Interviewer: The target is a bacterial ribosomal subunit interface protein: MSIHLEFKNVRNSEAVTTHVHELFRELIQITEDRFAFHVSMSKLNEQHQVHINCTYNQKKLASSAEHVNLYKALSKGVDAMRTQVIRKSKQARAA

The starting binder is a nanobody, numbered sequentially rather than by an antibody scheme: QVQLQESGGGLVQPGGSLRLSCAASGSDSDQNIMGWYRQAPGKQREPVAISLIGGFLYYAEPVKGRFTISRDNAQNKVYLQMNSLKPEDTAVYYCWLLDGNDMHESWGQGTQVTVSS

Backbone model:
């Protein structure tokens, strides 16, 4: 429910799905599983591209990352999304 | 060309232990996820344990608490410590790797584990 995956020209694998869920575990805890994340994985010209979208507290957040290795692209994308979510969480508390 | 070589299978009594080892070549340890699948006679191949990127681990429910997967990145090896073995653990155990650059899935030849009195 919380994480929706799309494999575009990338092998659909239960192991990758399991890996994505582990990468998101901290982020799901931070957001209290209240928001859905959409993760798109694609490959073009020997590069994996990862796009992550979330509507967090009525604001659209997006991250993207590229790497020859899918797992590294995923890690970069999740890290960037986590940074945005943490920043928005702190802004809401300070207001 | 990823090549996987398993070892450590054998015959053991219920309650016993075995340690499986798998050496990989042709894929750098930071590019892949590795683990173990098994197949009992007449059944589909199923995952047992997977060492994921970032130190995350996956275990199938029937083996949680009894099996431990570990990884030696310097030697590009993965291990499966199997404790408290049961007859239903009897299967051919396959080393498995999924490379993150080309998403190529690789399998070892398999090693037989038999748990019987």
């Amino acid at each position: 429910m919380s994480i929706h995956l799309e494999f575009k020209n990338v092998r659909n694998s239960e192991a990758v799905t399991t890996h994505v869920h582990e990468l998101f575990r901290e982020l799901i805890q931070i957001t209290e599983d209240r928001f859905a994340f959409h993760v798109s994985m694609s490959k073009l010209n020997e590069q994996h591209q990862v796009h992550i979208n979330c509507t967090y507290n009525q604001k659209k957040l997006a991250s993207s990352a590229e790497h020859v290795n899918l797992y590294k692209a995923l890690s970069k994308g999740v890290d960037a999304m986590r940074t945005q979510v943490i920043r928005k969480s702190k802004q809401a508390r300070a207001a | 060309q990823v090549q996987l070589q398993e070892s450590g299978g054998g015959l053991v009594q219920p309650g016993g232990s075995l340690r499986l080892s798998c050496a990989a070549s042709g894929s750098d340890s930071d590019q892949n996820i590795m683990g173990w699948y098994r197949q009992a006679p007449g059944k589909q191949r199923e995952p047992v344990a997977i060492s994921l990127i970032g130190g995350f681990l996956y275990y199938a429910e029937p083996v949680k608490g009894r099996f431990t997967i570990s990884r030696d990145n310097a030697q590009n090896k993965v291990y499966l410590q199997m404790n408290s073995l049961k007859p239903e653990d009897t299967a051919v155990y396959y080393c498995w790797l999924l490379d993150g650059n080309d998403m190529h899935e690789s399998w070892g030849q398999g090693t037989q584990v038999t748990v019987s009195s």

Designer: Every structure here is predicted, and every verdict on binding is computed from those structures rather than measured.

Interviewer: Does the N32→M variant, in the binder's CDR1, lose affinity for the target?

Designer: No, predicted affinity is preserved. Asparagine only grazes the target's Y71, and methionine does the same, so this side chain seems to contribute little. The starting design remains the running best.

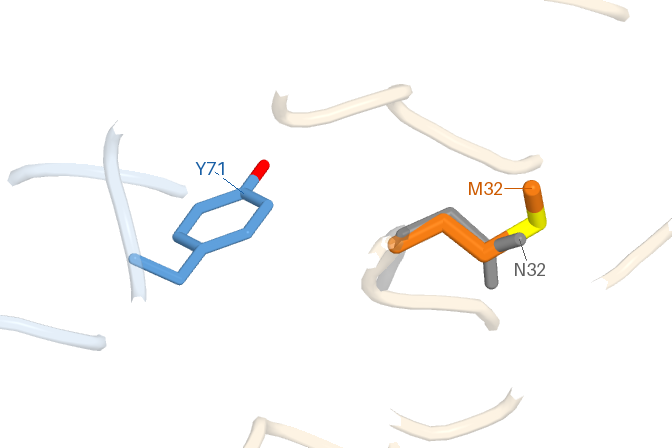
Binder mutation N32→M is shown with target Y71, with the old side chain gray, the new one orange and the target residue blue. Dashes in these pictures mark polar contacts in a single prediction; the description keeps to bonds found in a majority of the models.

Interviewer: Does G100→S, in CDR3, give the target a stronger partner than the running best?

Designer: No, a far weaker one is predicted. The glycine's backbone hydrogen-bonds to the backbone of target L70, whereas with serine the binder cannot be placed reliably. Glycine allows a close approach and unusual backbone angles, and the loop may need one or both. Glycine stays.

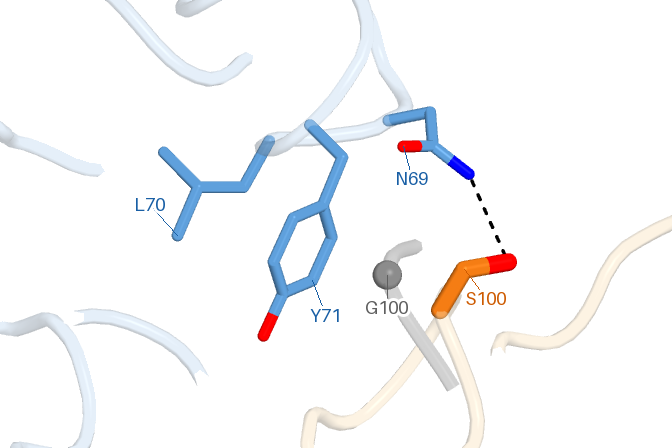
Binder mutation G100→S is shown with target N69, L70 and Y71.

Interviewer: Does the nanobody bind the target better with L98→E, also in CDR3?

Designer: Yes, it is predicted to bind better. Leucine offers only a backbone hydrogen bond with target Y71. Glutamate forms a salt bridge with target R11 and hydrogen-bonds to S13 and Y71, so its carboxylate appears to suit this cluster of a positive charge and polar groups.

Elsewhere, binder N101 gains packing against target V68, and binder M103 against target Y71. Binder D30 loses its salt bridge to target K72, and binder I33 its contact with target A15. The trade is favorable overall, and this variant becomes the running best.

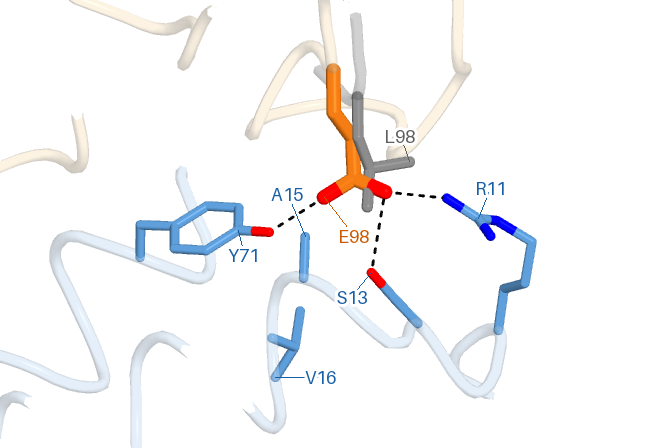
Binder mutation L98→E is shown with target R11, S13, A15, V16 and Y71.

Interviewer: Does the I33→M variant, in CDR1, bind less or more avidly than the running best?

Designer: Less avidly, by prediction. Isoleucine rests against target Y71, while methionine reaches both Y71 and H19. The added contact doesn't explain the decline, though a flexible chain may cost more to hold in place than a compact, branched one. I33 is kept.

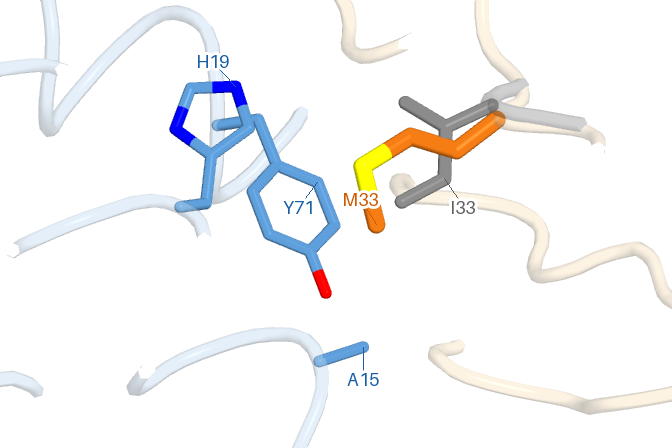
Binder mutation I33→M is shown with target A15, H19 and Y71.

Interviewer: Does G100→L weaken the interaction between the binder and the target?

Designer: Yes, it greatly weakens the predicted interaction. Glycine pairs its backbone with target L70, but the leucine variant has no dependable bound arrangement. A bulky side chain probably disturbs this part of CDR3, and the mutation is dropped.

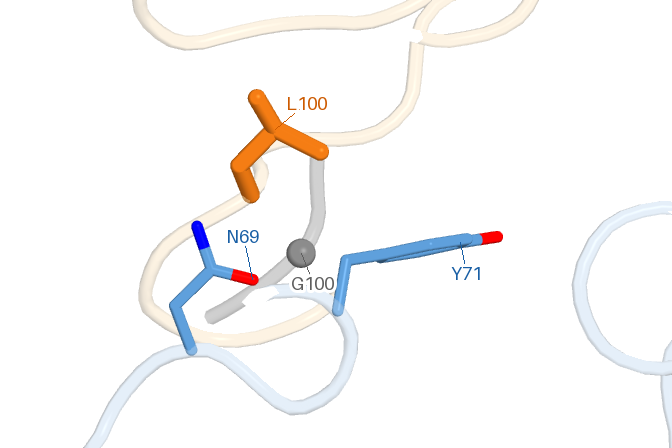
Binder mutation G100→L is shown with target N69 and Y71.

Interviewer: Does the G100→Q variant lose affinity for the target?

Designer: Yes, a large loss is predicted. The placement of the binder again becomes uncertain, so the backbone bond to target L70 cannot be confirmed. Small polar, hydrophobic and long polar replacements all fare badly, which suggests that the trouble is having a side chain at all. G100 remains.

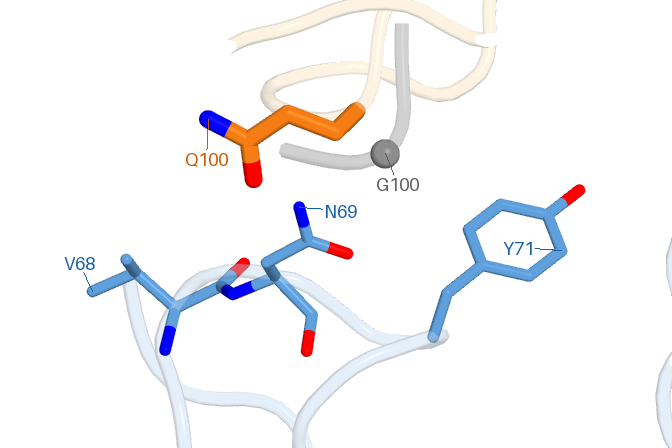
Binder mutation G100→Q is shown with target V68, N69 and Y71.

Interviewer: Does L57→M, in CDR2, give the target a stronger partner?

Designer: No, an equivalent one in the predictions. Leucine just brushes target E22, and methionine makes no consistent contact. Exchanging two hydrophobic residues at the margin seems to matter little, so the running best is unchanged.

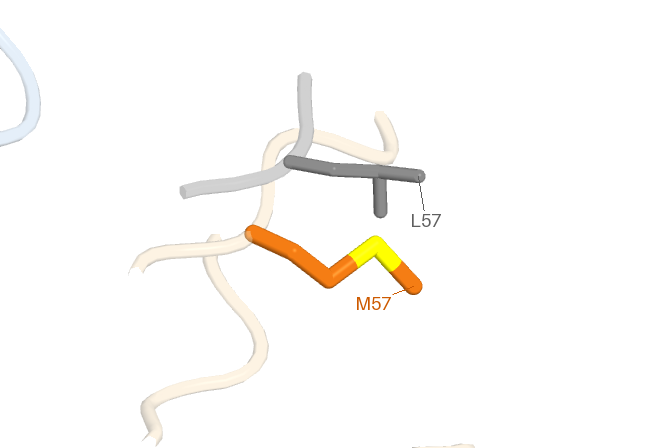
Binder mutation L57→M is shown, with no target residue near enough to be drawn.

Interviewer: Does the nanobody bind better with I53→Y, in the same loop?

Designer: Yes, predicted binding is better. Isoleucine lies against target Y71, and tyrosine keeps that contact while extending to target K72. Its broad ring plausibly covers more of the neighboring aromatic ring and the lysine's hydrocarbon stem. Although binder M103 loses its contact with target Y71, this becomes the running best, carrying both E98 and Y53.

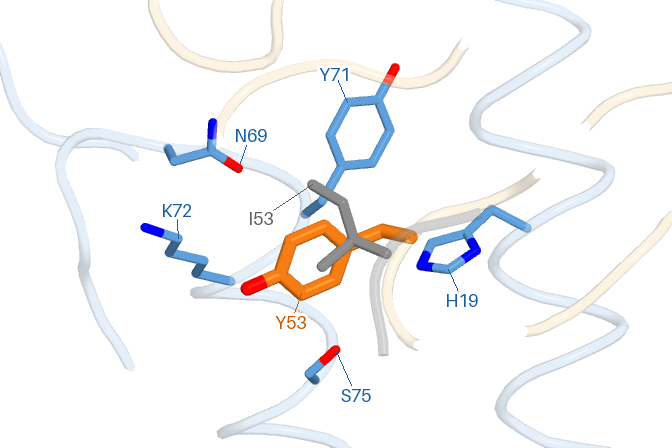
Binder mutation I53→Y is shown with target H19, N69, Y71, K72 and S75.

Interviewer: Is the L52→S variant, next door in CDR2, less or more avid than the running best?

Designer: Less avid, as modelled. Leucine nestles against target H19 and E22, whereas serine makes a hydrogen bond to H19. Binder F56 picks up packing with target H19, and binder M103 with target Y71, but these gains apparently cannot replace the leucine's nonpolar bulk against the helix. L52 stays.

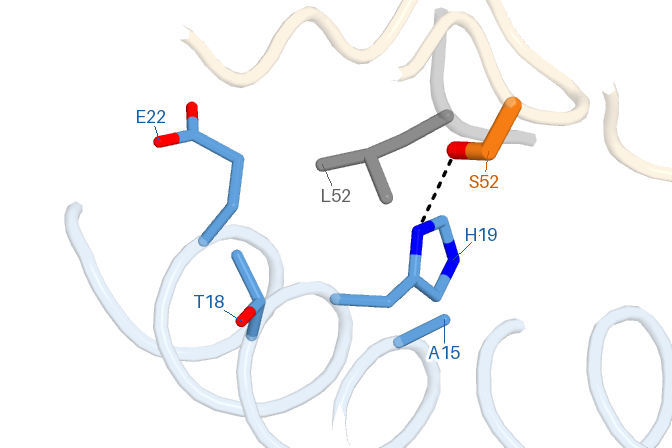
Binder mutation L52→S is shown with target A15, T18, H19 and E22.

Interviewer: Does W96→M, in CDR3, weaken the interaction?

Designer: No, the computed interaction is essentially unaffected. Tryptophan sits against target A15, which methionine hardly reaches. That contact therefore seems to carry little weight, but the mutation brings no gain and is not carried forward.

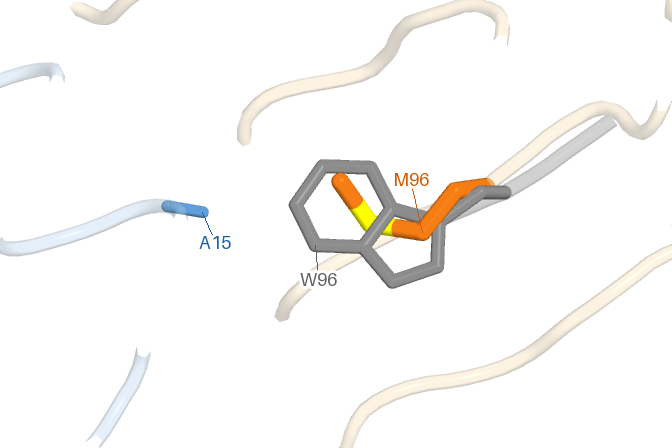
Binder mutation W96→M is shown with target A15.

Interviewer: Does the M103→F variant, further along CDR3, lose affinity?

Designer: Yes, predicted affinity falls sharply. Methionine packs against target L70 and makes a backbone hydrogen bond with target R11. With phenylalanine there is no trustworthy model of the complex, so I can only infer that a rigid ring fits poorly where a slender chain can bend. M103 is retained.

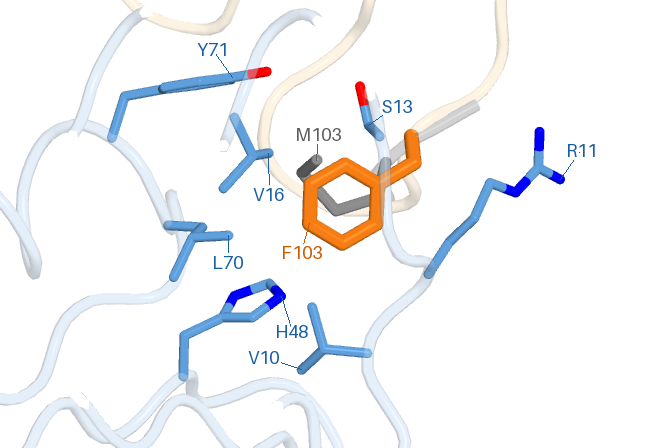
Binder mutation M103→F is shown with target V10, R11, S13, V16, H48, L70 and Y71.

Interviewer: With Y53 now in the binder, does G100→L give the target a stronger partner?

Designer: No, a much weaker one is predicted again. In place of glycine's defined backbone bond to target L70, there is no reliable binding position. The improvement in CDR2 evidently doesn't relax the constraint on CDR3, and glycine stays.

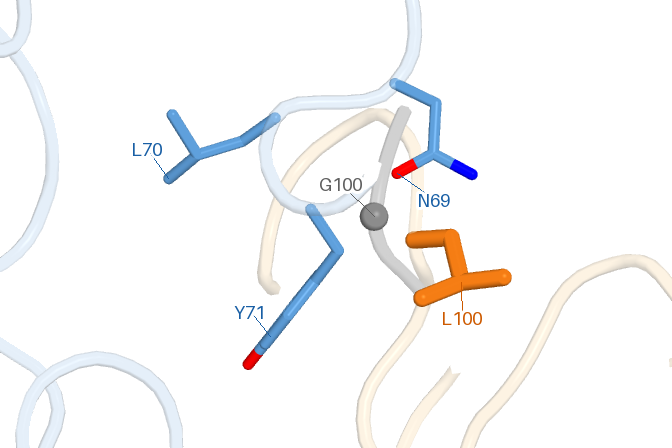
Binder mutation G100→L is shown with target N69, L70 and Y71.

Interviewer: Does the nanobody bind better with N101→K, the adjacent CDR3 position?

Designer: No, it is expected to bind worse. Both residues make a backbone hydrogen bond with target K43 and lie against V68, but lysine gives up asparagine's packing and hydrogen bond with target N69. Binder L52 also loses contact with target E22, while binder M103 gains target Y71. The short amide seems better matched to target N69 than a long, charged chain, so N101 is kept.

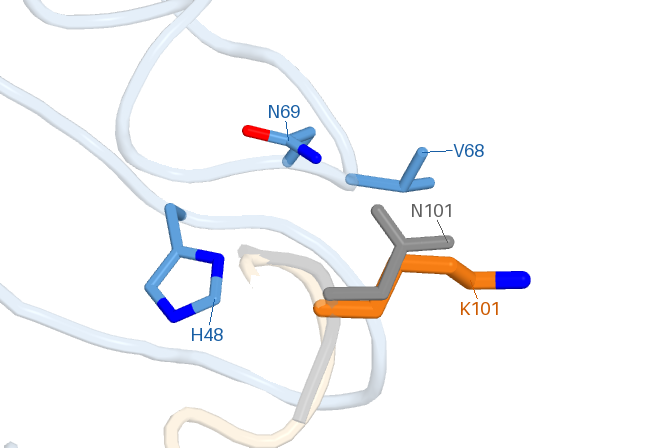
Binder mutation N101→K is shown with target H48, V68 and N69.

Interviewer: Does the L52→I variant bind less or more avidly than the running best?

Designer: Less avidly, according to the prediction. Leucine contacts target H19 and E22, while isoleucine contacts T18, H19 and Y71. As with serine, binder F56 gains target H19 and binder M103 gains target Y71. Isoleucine is also hydrophobic but branches nearer the backbone, so the two replacements together suggest that leucine's particular shape matters. It stays in CDR2.

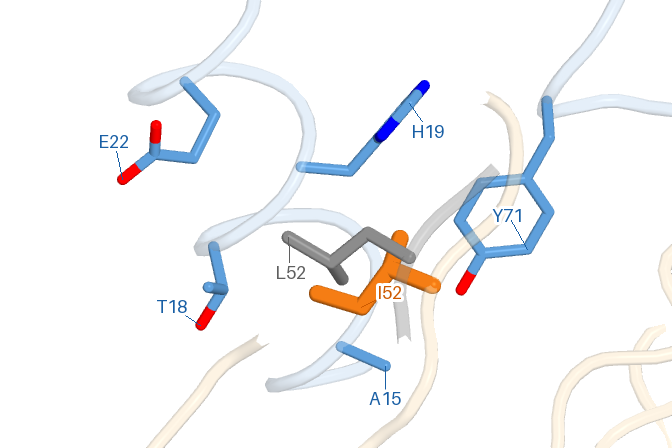
Binder mutation L52→I is shown with target A15, T18, H19, E22 and Y71.

Interviewer: Does Y53→E weaken the interaction between the binder and the target?

Designer: No, the predicted interaction is about as strong as before. Glutamate still lies against target Y71, replaces tyrosine's packing on K72 with a salt bridge, and adds a hydrogen bond to S75. Binder M103 gains target Y71, and binder L52 loses target E22. This patch appears to accept either aromatic coverage or complementary charge. With no clear gain, Y53 remains.

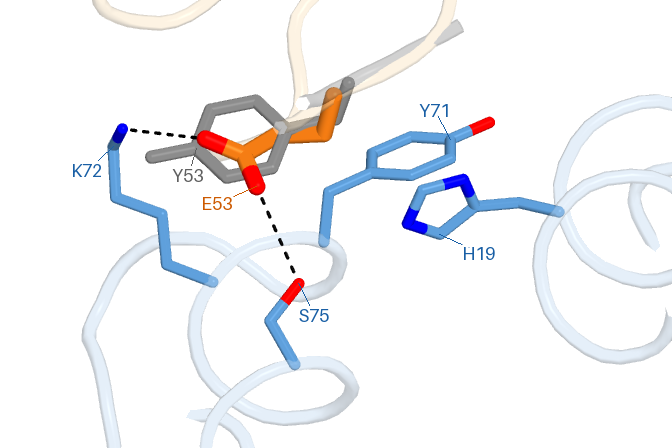
Binder mutation Y53→E is shown with target H19, Y71, K72 and S75.

Interviewer: Does the I50→D variant, in CDR2, lose affinity for the target?

Designer: Yes, affinity is predicted to drop. Isoleucine has no stable contact with the target, and aspartate only skims target T18, while binder Y37 gains a hydrogen bond to target E14. These contacts don't account for the loss. One possibility is the cost of partly burying a charge without a partner. I50 is retained.

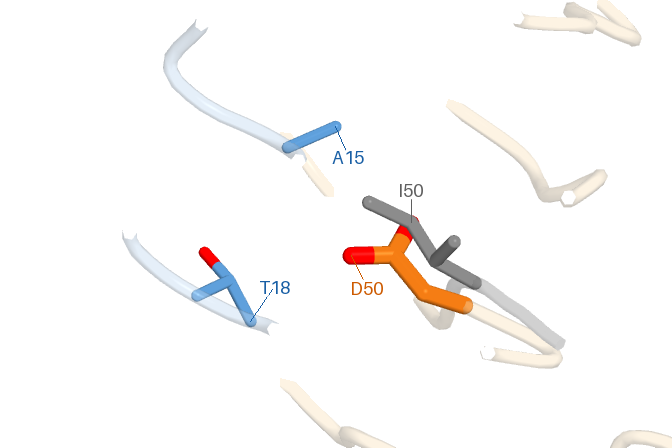
Binder mutation I50→D is shown with target A15 and T18.

Interviewer: Does I50→F give the target a stronger partner than the running best?

Designer: No, a comparable one is predicted. Unlike isoleucine, phenylalanine reaches target A15 and T18, but binder L52 loses its contact with target E22. The position seems to tolerate a larger hydrophobic residue without profiting from it, and the running best stands.

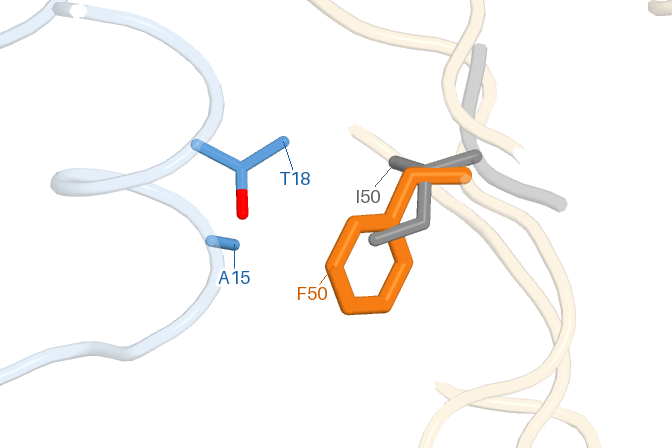
Binder mutation I50→F is shown with target A15 and T18.

Interviewer: Does the nanobody bind better with F56→Y, also in CDR2?

Designer: No, modelled binding is about the same. Either ring rests on target E22 and L23, and the added hydroxyl finds no hydrogen-bond partner on the target. The ring presumably does the work, so F56 stays.

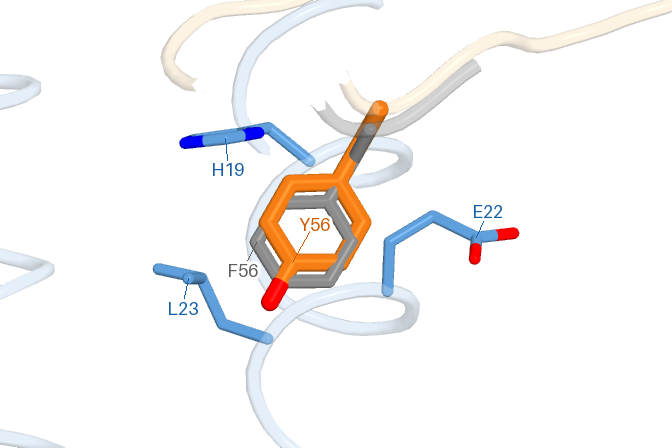
Binder mutation F56→Y is shown with target H19, E22 and L23.

Interviewer: Does the G100→M variant bind less or more avidly than the running best?

Designer: Far less avidly, by prediction. Methionine keeps the backbone bond to target L70 and adds packing against N69 and Y71. Binder F56 also gains target H19, and binder M103 gains target Y71. However, binder Q31 and N101 both lose their hydrogen bonds with target N69, and binder L52 loses target E22. Making room for a side chain here seems to disturb the surrounding interface, which would fit the other glycine replacements too. The mutation is dropped.

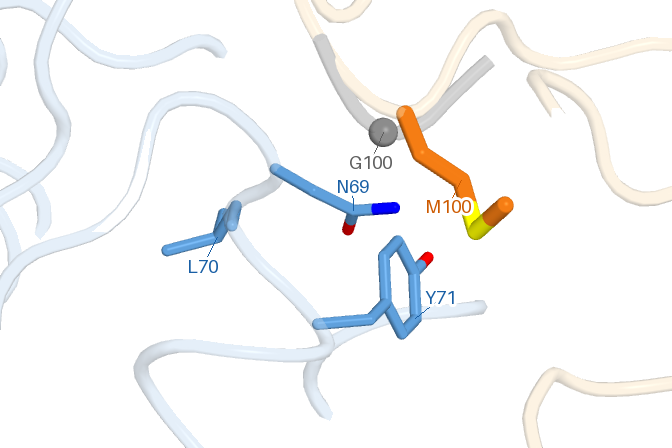
Binder mutation G100→M is shown with target N69, L70 and Y71.

Interviewer: Which design is best overall?

Designer: The one carrying L98→E and I53→Y. It is predicted to bind far better than the start, with a confidently modelled interface: QVQLQESGGGLVQPGGSLRLSCAASGSDSDQNIMGWYRQAPGKQREPVAISLYGGFLYYAEPVKGRFTISRDNAQNKVYLQMNSLKPEDTAVYYCWLEDGNDMHESWGQGTQVTVSS

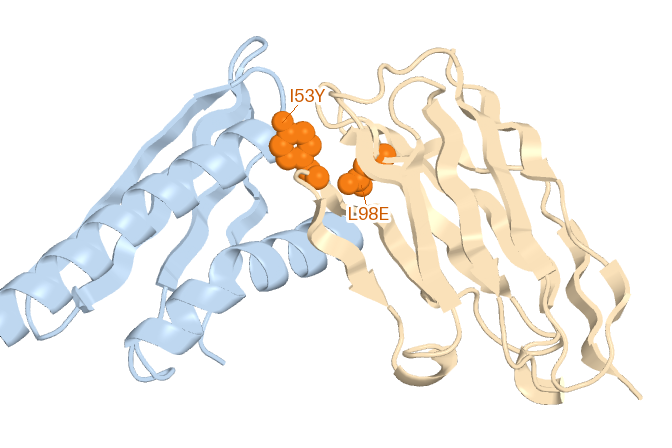
The whole final complex is shown with the target pale blue, the binder pale orange and the changed side chains, Y53 and E98, as orange spheres.

Interviewer: What does this target want from a binder?

Designer: In CDR3, the predictions favor glutamate at 98, facing target R11, S13 and Y71, and glycine at 100, paired with the backbone of target L70. They favor asparagine's short amide at 101 for target N69, and flexible methionine at 103 against target L70.

In the other loops, they favor isoleucine at 33 against target Y71 and leucine at 52 against target H19 and E22. Binder position 53 does best when it engages both target Y71 and K72, through either tyrosine or glutamate, and either phenylalanine or tyrosine serves at 56. Binder Q31, Y58 and E105 contact target N69, T18 and R11 respectively, though no variant tests their importance.

Binder positions 32, 57 and 96 tolerate methionine, and 50 tolerates phenylalanine. The predictions argue most strongly against replacing G100 or putting phenylalanine at 103, and also against methionine at 33, aspartate at 50, serine or isoleucine at 52, and lysine at 101. Extra contacts alone are a poor guide, since several variants add them without improving predicted binding.